Antibody design against the chaperone SpaK

This site asks a binder to cover a small greasy patch of methionine, valine and leucine while accommodating the acidic and basic side chains around it. It lies mostly on helices of SpaK, a type III secretion system chaperone from Pararobbsia. Nothing was assayed, and all structures and effects on binding came from a model.

Target sequence: MHVDVVALLEEGLRMVGRESLISPGLEAHSTIALDFNDSASIMIDQIDGDIWFSATLEITDERWESAALAILECVSEQSEYIASRAPSIFKRPGLVDLYALVSENFLGDAEAFLSALEGFQARVHQLFEVIA

Starting antibody Fv: VH: DVQLQESGPSLVKPSQTLSLTCSVTGDSIKNKLLSWIRKFPGNRLEYMGYVLSIYPEFYNPSLKSRISITRDTSKNQYYLDLNSVTTEDTATYYCANLARGYWGQGTLVTVSA VL: DIVLTQSPATLSVTPGNSVSLSCRASQSVSDSLHWYQQKSHESPRLLIKYATQSLSGIPSRFSGSGSGTDFTLSINSVETEDFGMYFCQQRYDELFTFGGGTKLEIK

Here is the predicted structure of the unmutated complex.
Amino acid sequence: MHVDVVALLEEGLRMVGRESLISPGLEAHSTIALDFNDSASIMIDQIDGDIWFSATLEITDERWESAALAILECVSEQSEYIASRAPSIFKRPGLVDLYALVSENFLGDAEAFLSALEGFQARVHQLFEVIA
Amino acid sequence: DVQLQESGPSLVKPSQTLSLTCSVTGDSIKNKLLSWIRKFPGNRLEYMGYVLSIYPEFYNPSLKSRISITRDTSKNQYYLDLNSVTTEDTATYYCANLARGYWGQGTLVTVSA
Amino acid sequence: DIVLTQSPATLSVTPGNSVSLSCRASQSVSDSLHWYQQKSHESPRLLIKYATQSLSGIPSRFSGSGSGTDFTLSINSVETEDFGMYFCQQRYDELFTFGGGTKLEIK
């Protein structure tokens, strides 16, 4: 099924009075970036019909080591909107990436999509606090 | 055929907590937006806040820490708690899914000594 | 807070005539402006969403126009069932606000 991710996002954000987060000129096949004031930007990508949420956070090697258990606890919690139930985490020099494949059940209407997006933002914020 | 129905006391004394229930039939409340709106005497409408699924409620800043909006998916119900009420909280209270255009019939709550 | 100012506060009209109701926002709300009708002892009924969009089940005599800060609800050939209160609401900002209302009454 073709998913119009831009339409889902626009409708969802307008439902809660947050349409100002949307950059003009968005295209469905491009990465969409949403900037939240207290957390890292949320990226939305459509790849071969799949919708991915992602975020990248800064972390020192020292903090990575000292917070390892808390990081594992954060990313091990399950969420219904994630197709694999939990997000994937990738460590790079000075950075950590969080990825989630959005379950098809959350792509059918804007309320469901918004709830998935808010769930991912909450997980990113939780990780941000853990590694701060 | 979705219906929303507010219930709770019609009279509350000042300084007490106003507690209302919004019961939903005809659809599950899972992953649905629910708002509370009140209408004061004199026809002024005020948005009180909403709840969605996982992450948090939005509350009108004028209600600050007095308000709590919660839900119970197993009972298919939403709840409004408004603490420390005064006579200025006398209003008709509505629950609504604004995204889908569903409103409850409203319930009048009078705050009086 | 985004303030919505509705005018006039009361509009007296003879059935069959057409009227326009005004809603002005204190700042731009783009097209995120909605119109409701509320009759005595009823809940609000959505008439127009996003400034201009019609809804199923709403008579075609209701139409909306405007964007930004100035919005109009038009009722062509008012019928006796149309008397009541009319409110505008913005959803551009997360603190949704309503206008003070316009009472449409028989002349």

Numbering is sequential along each chain. Binder residues are marked VH or VL, and unmarked residues belong to the target. The starting Fv was the first reference, and each design was built on the reference and compared with it.

The first design combined VH L52F, VL R91L and VL D93Y. The leucine, in CDR-H2, had rested on L114 and S115, while both CDR-L3 residues grazed G17 and the arginine also brushed R14. The mutant was predicted to be strongly affinity-reducing. No reliable pose emerged, and the loss could not be assigned to any one mutation.

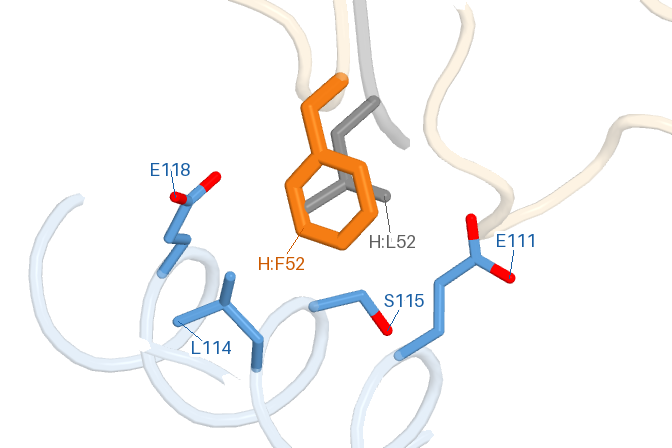
VH L52F near E111, L114, S115 and E118, with the old side chain gray, the new one orange and target residues blue. Each close-up shows one of several predicted models, with close polar atoms joined by dashes; only those that persist from model to model count as bonds in the text.

VH L52M and VH Y55F changed that same leucine and a CDR-H2 tyrosine that skimmed E118, Q121 and A122. The model placed this pair behind the reference. The methionine made only glancing contacts, and the phenylalanine lay against V16. New contacts formed with E118, but VH K30 lost its salt bridge to E80 and VH L33 left M15 and V16, suggesting a shift to a poorer fit.

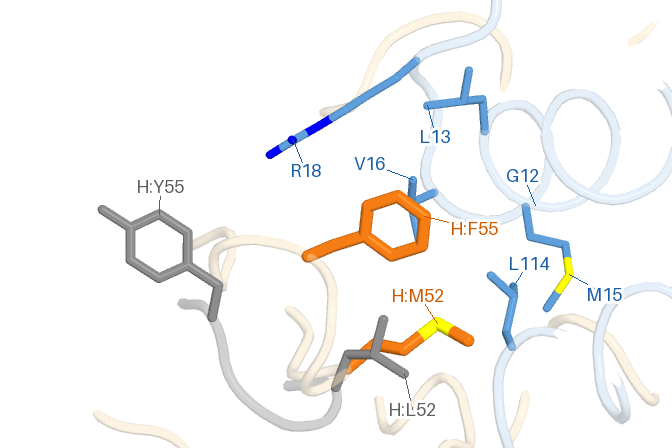
VH Y55F and VH L52M near M15, V16 and L114, with the old binder laid onto the new pose.

VH S53N lengthened a CDR-H2 serine that had hardly reached S115. The binder was expected to bind more tightly, and it became the reference. The asparagine lay against S115 and hydrogen-bonded to both its side chain and backbone, while VH Y55 gained contact with H125. The amide probably supplied the reach and polar groups to engage this stretch of helix.

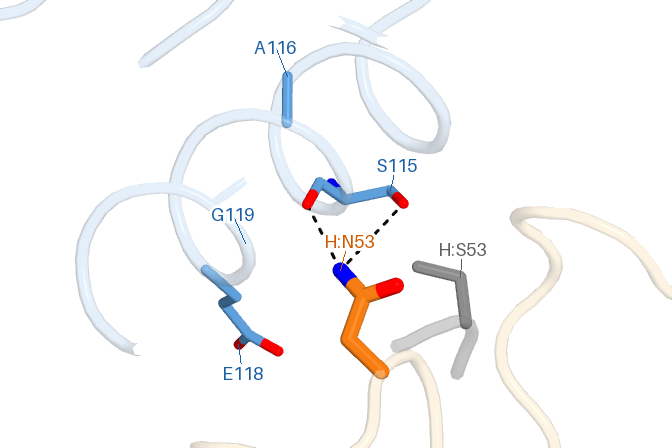
VH S53N beside S115, A116, E118 and G119.

VH L33R replaced a CDR-H1 leucine that contacted M15, V16 and E111 and made a backbone hydrogen bond to E111. The variant showed far poorer predicted binding and had no dependable pose. Despite the nearby glutamate, a long, charged side chain was probably ill suited to the methionine and valine.

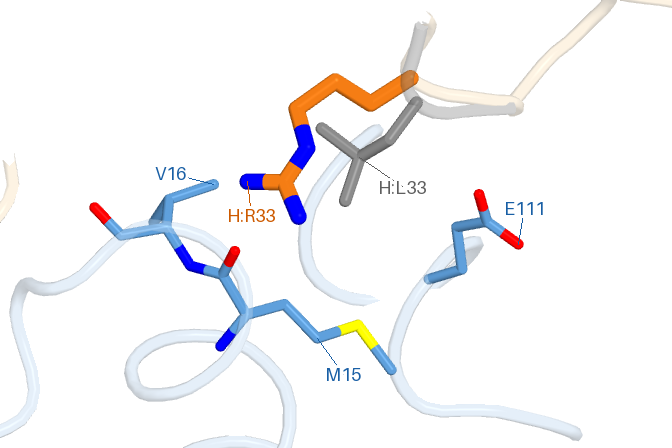
VH L33R near M15, V16 and E111, laid onto the earlier design's pose.

VH L52I and VH N53K altered the leucine on L114 and S115 and the asparagine bonded to S115. In the model, the pair appeared detrimental to binding. The isoleucine kept the leucine's partners and added E118, but the lysine lay against G119 without the hydrogen bonds, and VH L33 lost V16. The missing bonds were a plausible cause, though neither mutation was tried alone.

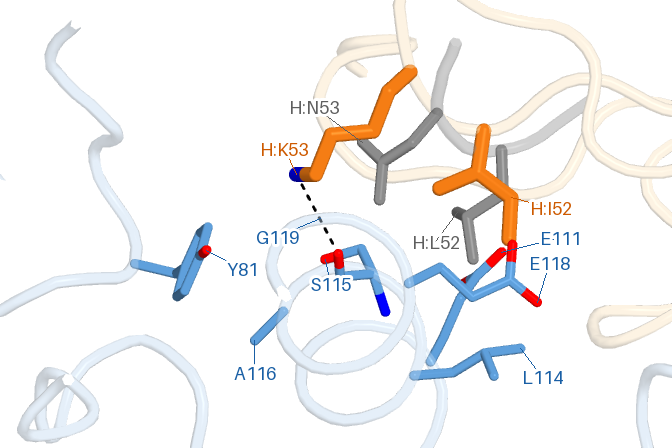
VH L52I and VH N53K near L114, S115, E118 and G119.

VH L33Q put a neutral amide in place of the leucine on M15, V16 and E111. It was predicted to reduce affinity sharply, and no convincing pose was found. Since glutamine is uncharged, the position seemed to disfavor polar side chains more generally.

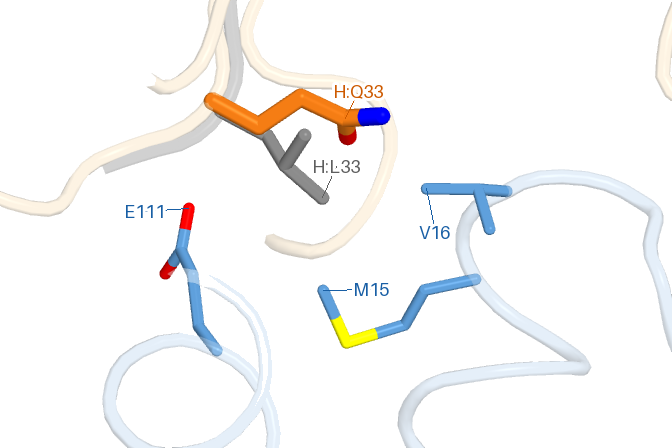
VH L33Q beside M15, V16 and E111.

VL D31Y replaced the CDR-L1 aspartate that formed a salt bridge with R14. This was a large predicted regression from the reference, with no trustworthy pose. Tyrosine cannot supply the negative charge, and its bulk may have added to the cost.

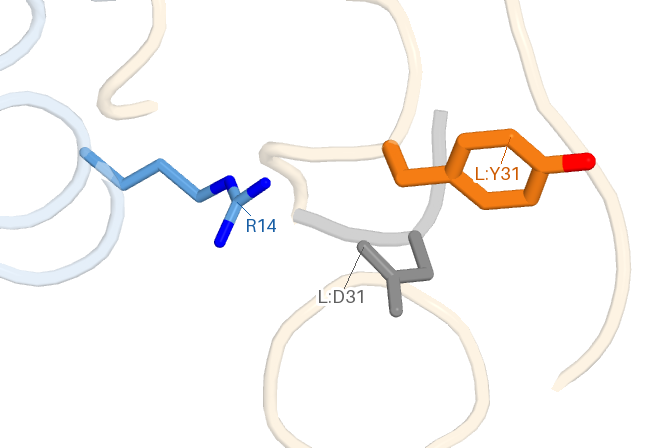
VL D31Y beside R14.

VH L33Y placed an aromatic ring where leucine had met M15, V16 and E111. The binder was expected to bind less tightly. The tyrosine kept contact with V16 and E111, retained the backbone bond, and added a hydrogen bond to the M15 backbone. However, VH Y55 left H125, VH P56 left E118, and VH E57 came against the like-charged E118. The ring may have fitted only by displacing CDR-H2.

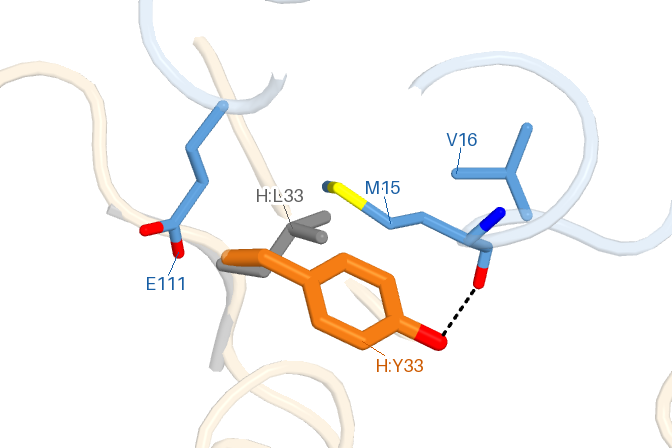
VH L33Y beside M15, V16 and E111.

VH R100L removed the CDR-H3 arginine that bridged D109 and E111. The variant showed much poorer binding in the model and gave no reliable pose. The likely reason was that leucine left two carboxylates without their positive partner.

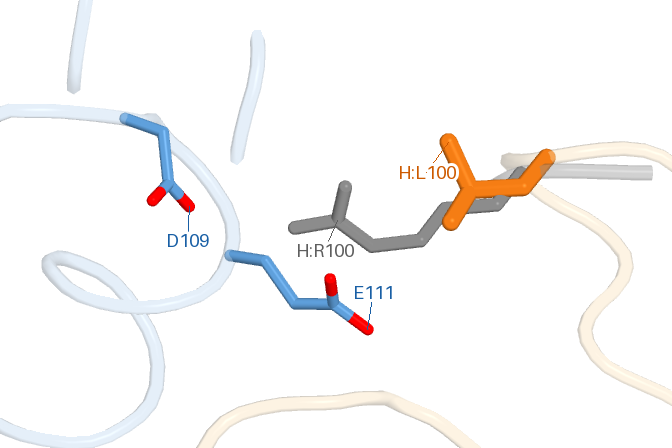
VH R100L near D109 and E111, laid onto the earlier design's pose.

VH P56Y, VL D31Q and VL Y92S changed a proline against E118 and Q121, the aspartate paired with R14, and a CDR-L3 tyrosine resting on E19. Together they appeared highly detrimental to predicted binding. The pose was uncertain, and the lost salt bridge was only one possible cause.

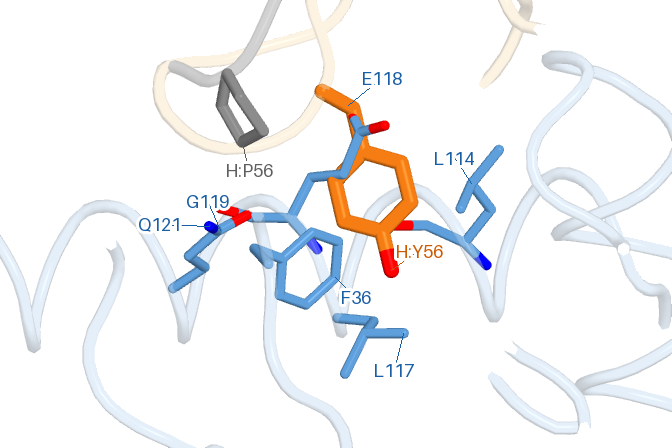
VH P56Y near L114, E118 and Q121, laid onto the earlier design's pose.

VH N31Y, VH L33F and VH N53L replaced both asparagines that hydrogen-bonded to S115, the first also touching F106, along with the leucine on M15, V16 and E111. The model classed the mutant as strongly affinity-reducing and found no dependable pose. Losing both amides and crowding the leucine's site could each have contributed.

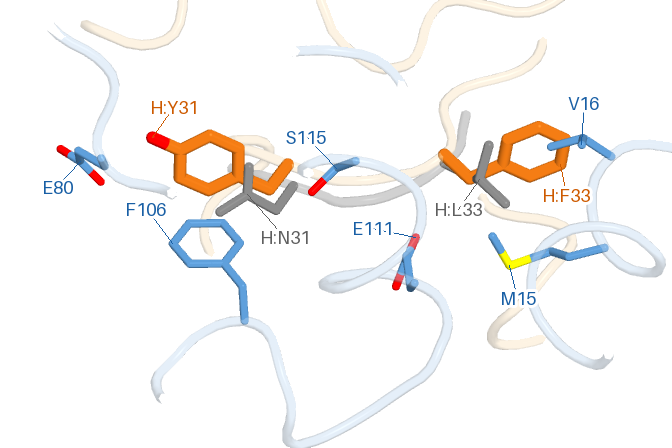
VH N31Y and VH L33F near M15, V16, F106, E111 and S115.

VH L52P and VL Y50N changed the leucine on L114 and S115 and a CDR-L2 tyrosine lying against R14. The design was predicted to fall far behind the reference, and its pose was unresolved. Both mutations offered less surface for packing, and proline may also have distorted its loop.

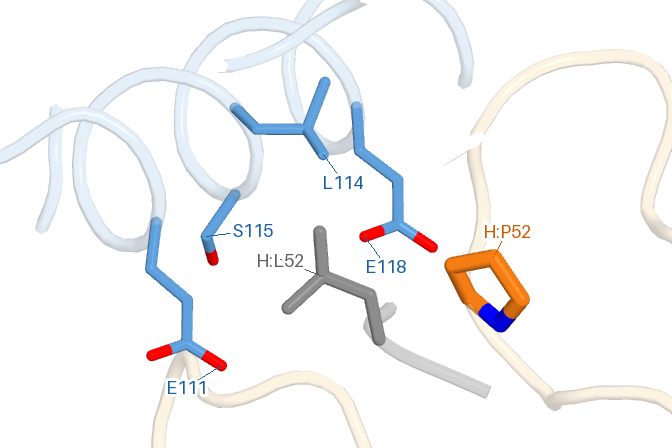
VH L52P near E111, L114, S115 and E118.

VH Y55H, VL D31F and VL F96L altered the tyrosine on A122 and H125, the aspartate paired with R14, and a CDR-L3 phenylalanine covering V16. The binder was expected to bind much less tightly. Without a reliable pose, the loss of charge could not be separated from the changes in packing.

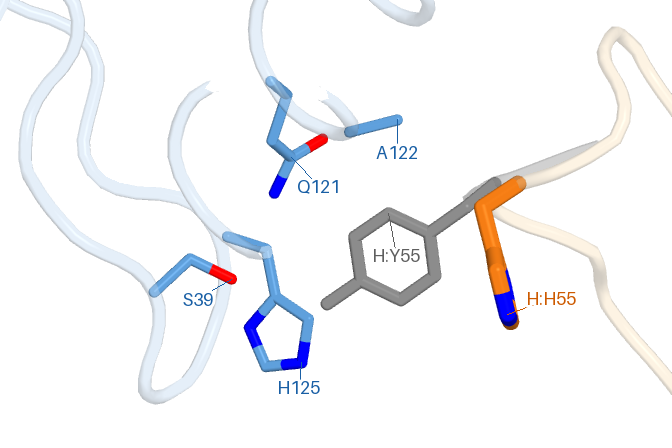
VH Y55H near Q121, A122 and H125, laid onto the earlier design's pose.

VH A99V enlarged a CDR-H3 alanine touching M15, and VL D31Y again replaced the partner of R14. The variant showed far poorer predicted binding, with no convincing pose. VL D31Y had done this alone, so the design said little about valine.

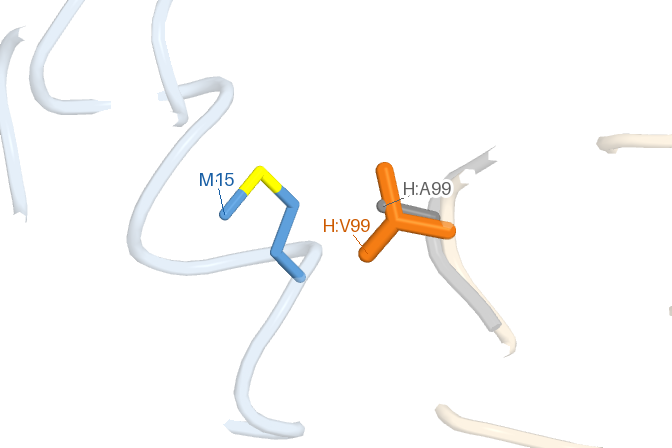
VH A99V beside M15.

VH L33I, VL S30R and VL R91G changed the leucine on M15, V16 and E111, a CDR-L1 serine grazing E19, and the arginine that brushed R14 and G17. The set appeared beneficial to modelled binding, and all three were carried into a new reference. The isoleucine no longer packed against V16 but kept M15, E111 and the backbone bond. The new arginine formed a salt bridge with E19, while the glycine made only slight contacts. That bridge, and the removal of a positive charge near R14, were plausible benefits, but neither was isolated.

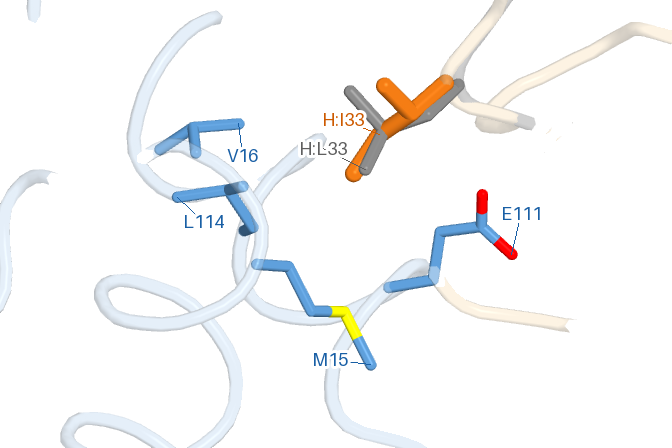
VH L33I near M15, V16, E111 and L114.

VH N31L, VH L52Y and VL S32E replaced the asparagine on F106 and S115, the leucine now against L114, S115 and E118, and a CDR-L1 serine hydrogen-bonded to R14 and E19. The mutant was predicted to be strongly affinity-reducing and had no trustworthy pose. A lost hydrogen bond, a crowded ring and repulsion from E19 were all possible causes.

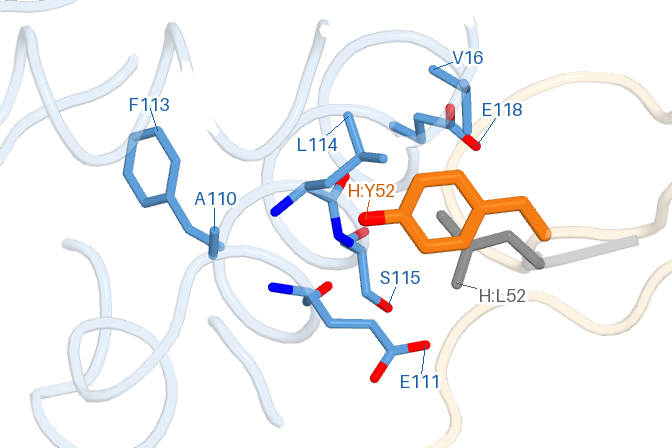
VH L52Y near L114, S115 and E118, laid onto the earlier design's pose.

VH I54P and VL L55I changed residues in CDR-H2 and CDR-L2 that had no lasting contact with the target. The pair was a predicted improvement on the reference and was kept. Neither new residue made steady contact either, so the contacts did not explain the gain. An effect on loop shape was possible.

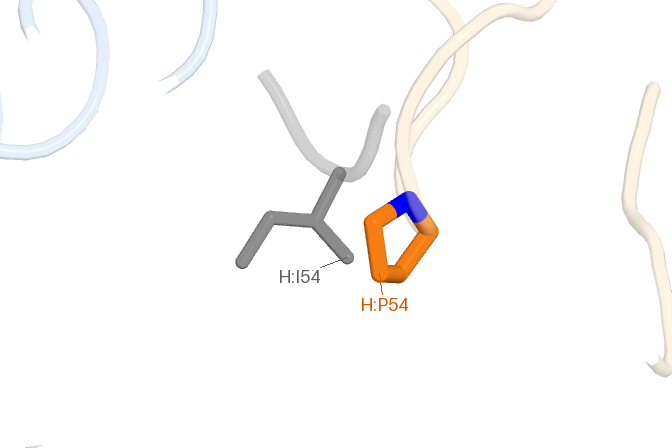
VH I54P, with the old binder laid onto the new pose and no target residue close enough to draw.

That design was the best overall, with a confidently modelled interface and much better predicted binding than the start. It carried VH L33I, VH S53N, VH I54P, VL S30R, VL L55I and VL R91G.

Final Fv: VH: DVQLQESGPSLVKPSQTLSLTCSVTGDSIKNKILSWIRKFPGNRLEYMGYVLNPYPEFYNPSLKSRISITRDTSKNQYYLDLNSVTTEDTATYYCANLARGYWGQGTLVTVSA VL: DIVLTQSPATLSVTPGNSVSLSCRASQSVRDSLHWYQQKSHESPRLLIKYATQSISGIPSRFSGSGSGTDFTLSINSVETEDFGMYFCQQGYDELFTFGGGTKLEIK

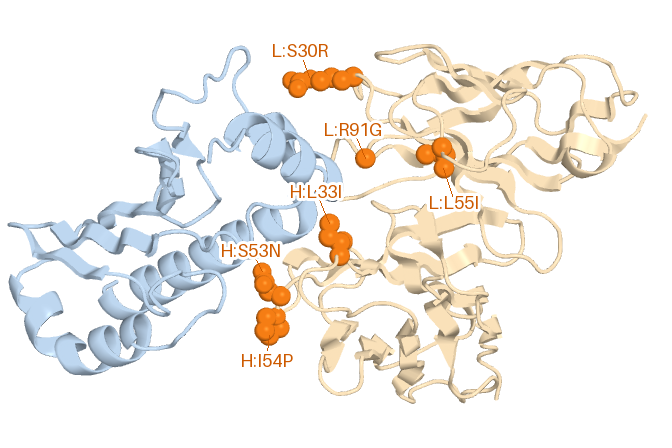
The final complex, with the target pale blue, the binder pale orange and side chains that differ from the start as orange spheres.

For this target, the predictions favored nonpolar cover for M15 and V16, surrounded by matched charges and hydrogen bonds. Leucine or isoleucine suited VH 33, with VH A99 on M15 and the rings of VH Y50 and VL F96 on V16. Single mutations gave the clearest support for arginine at VH 100 facing D109 and E111, aspartate at VL 31 facing R14, and asparagine at VH 53 facing S115. The best model also paired VL R30 with E19, VH K30 with E80 and VL E94 with R18, and it bonded VH N31 to S115. Leucine remained the safest choice at VH 52, against L114, although its replacements were only tried in combination. The predictions argued against polar or aromatic side chains at VH 33, and against trading the charges at VH 100 or VL 31 for hydrophobic bulk.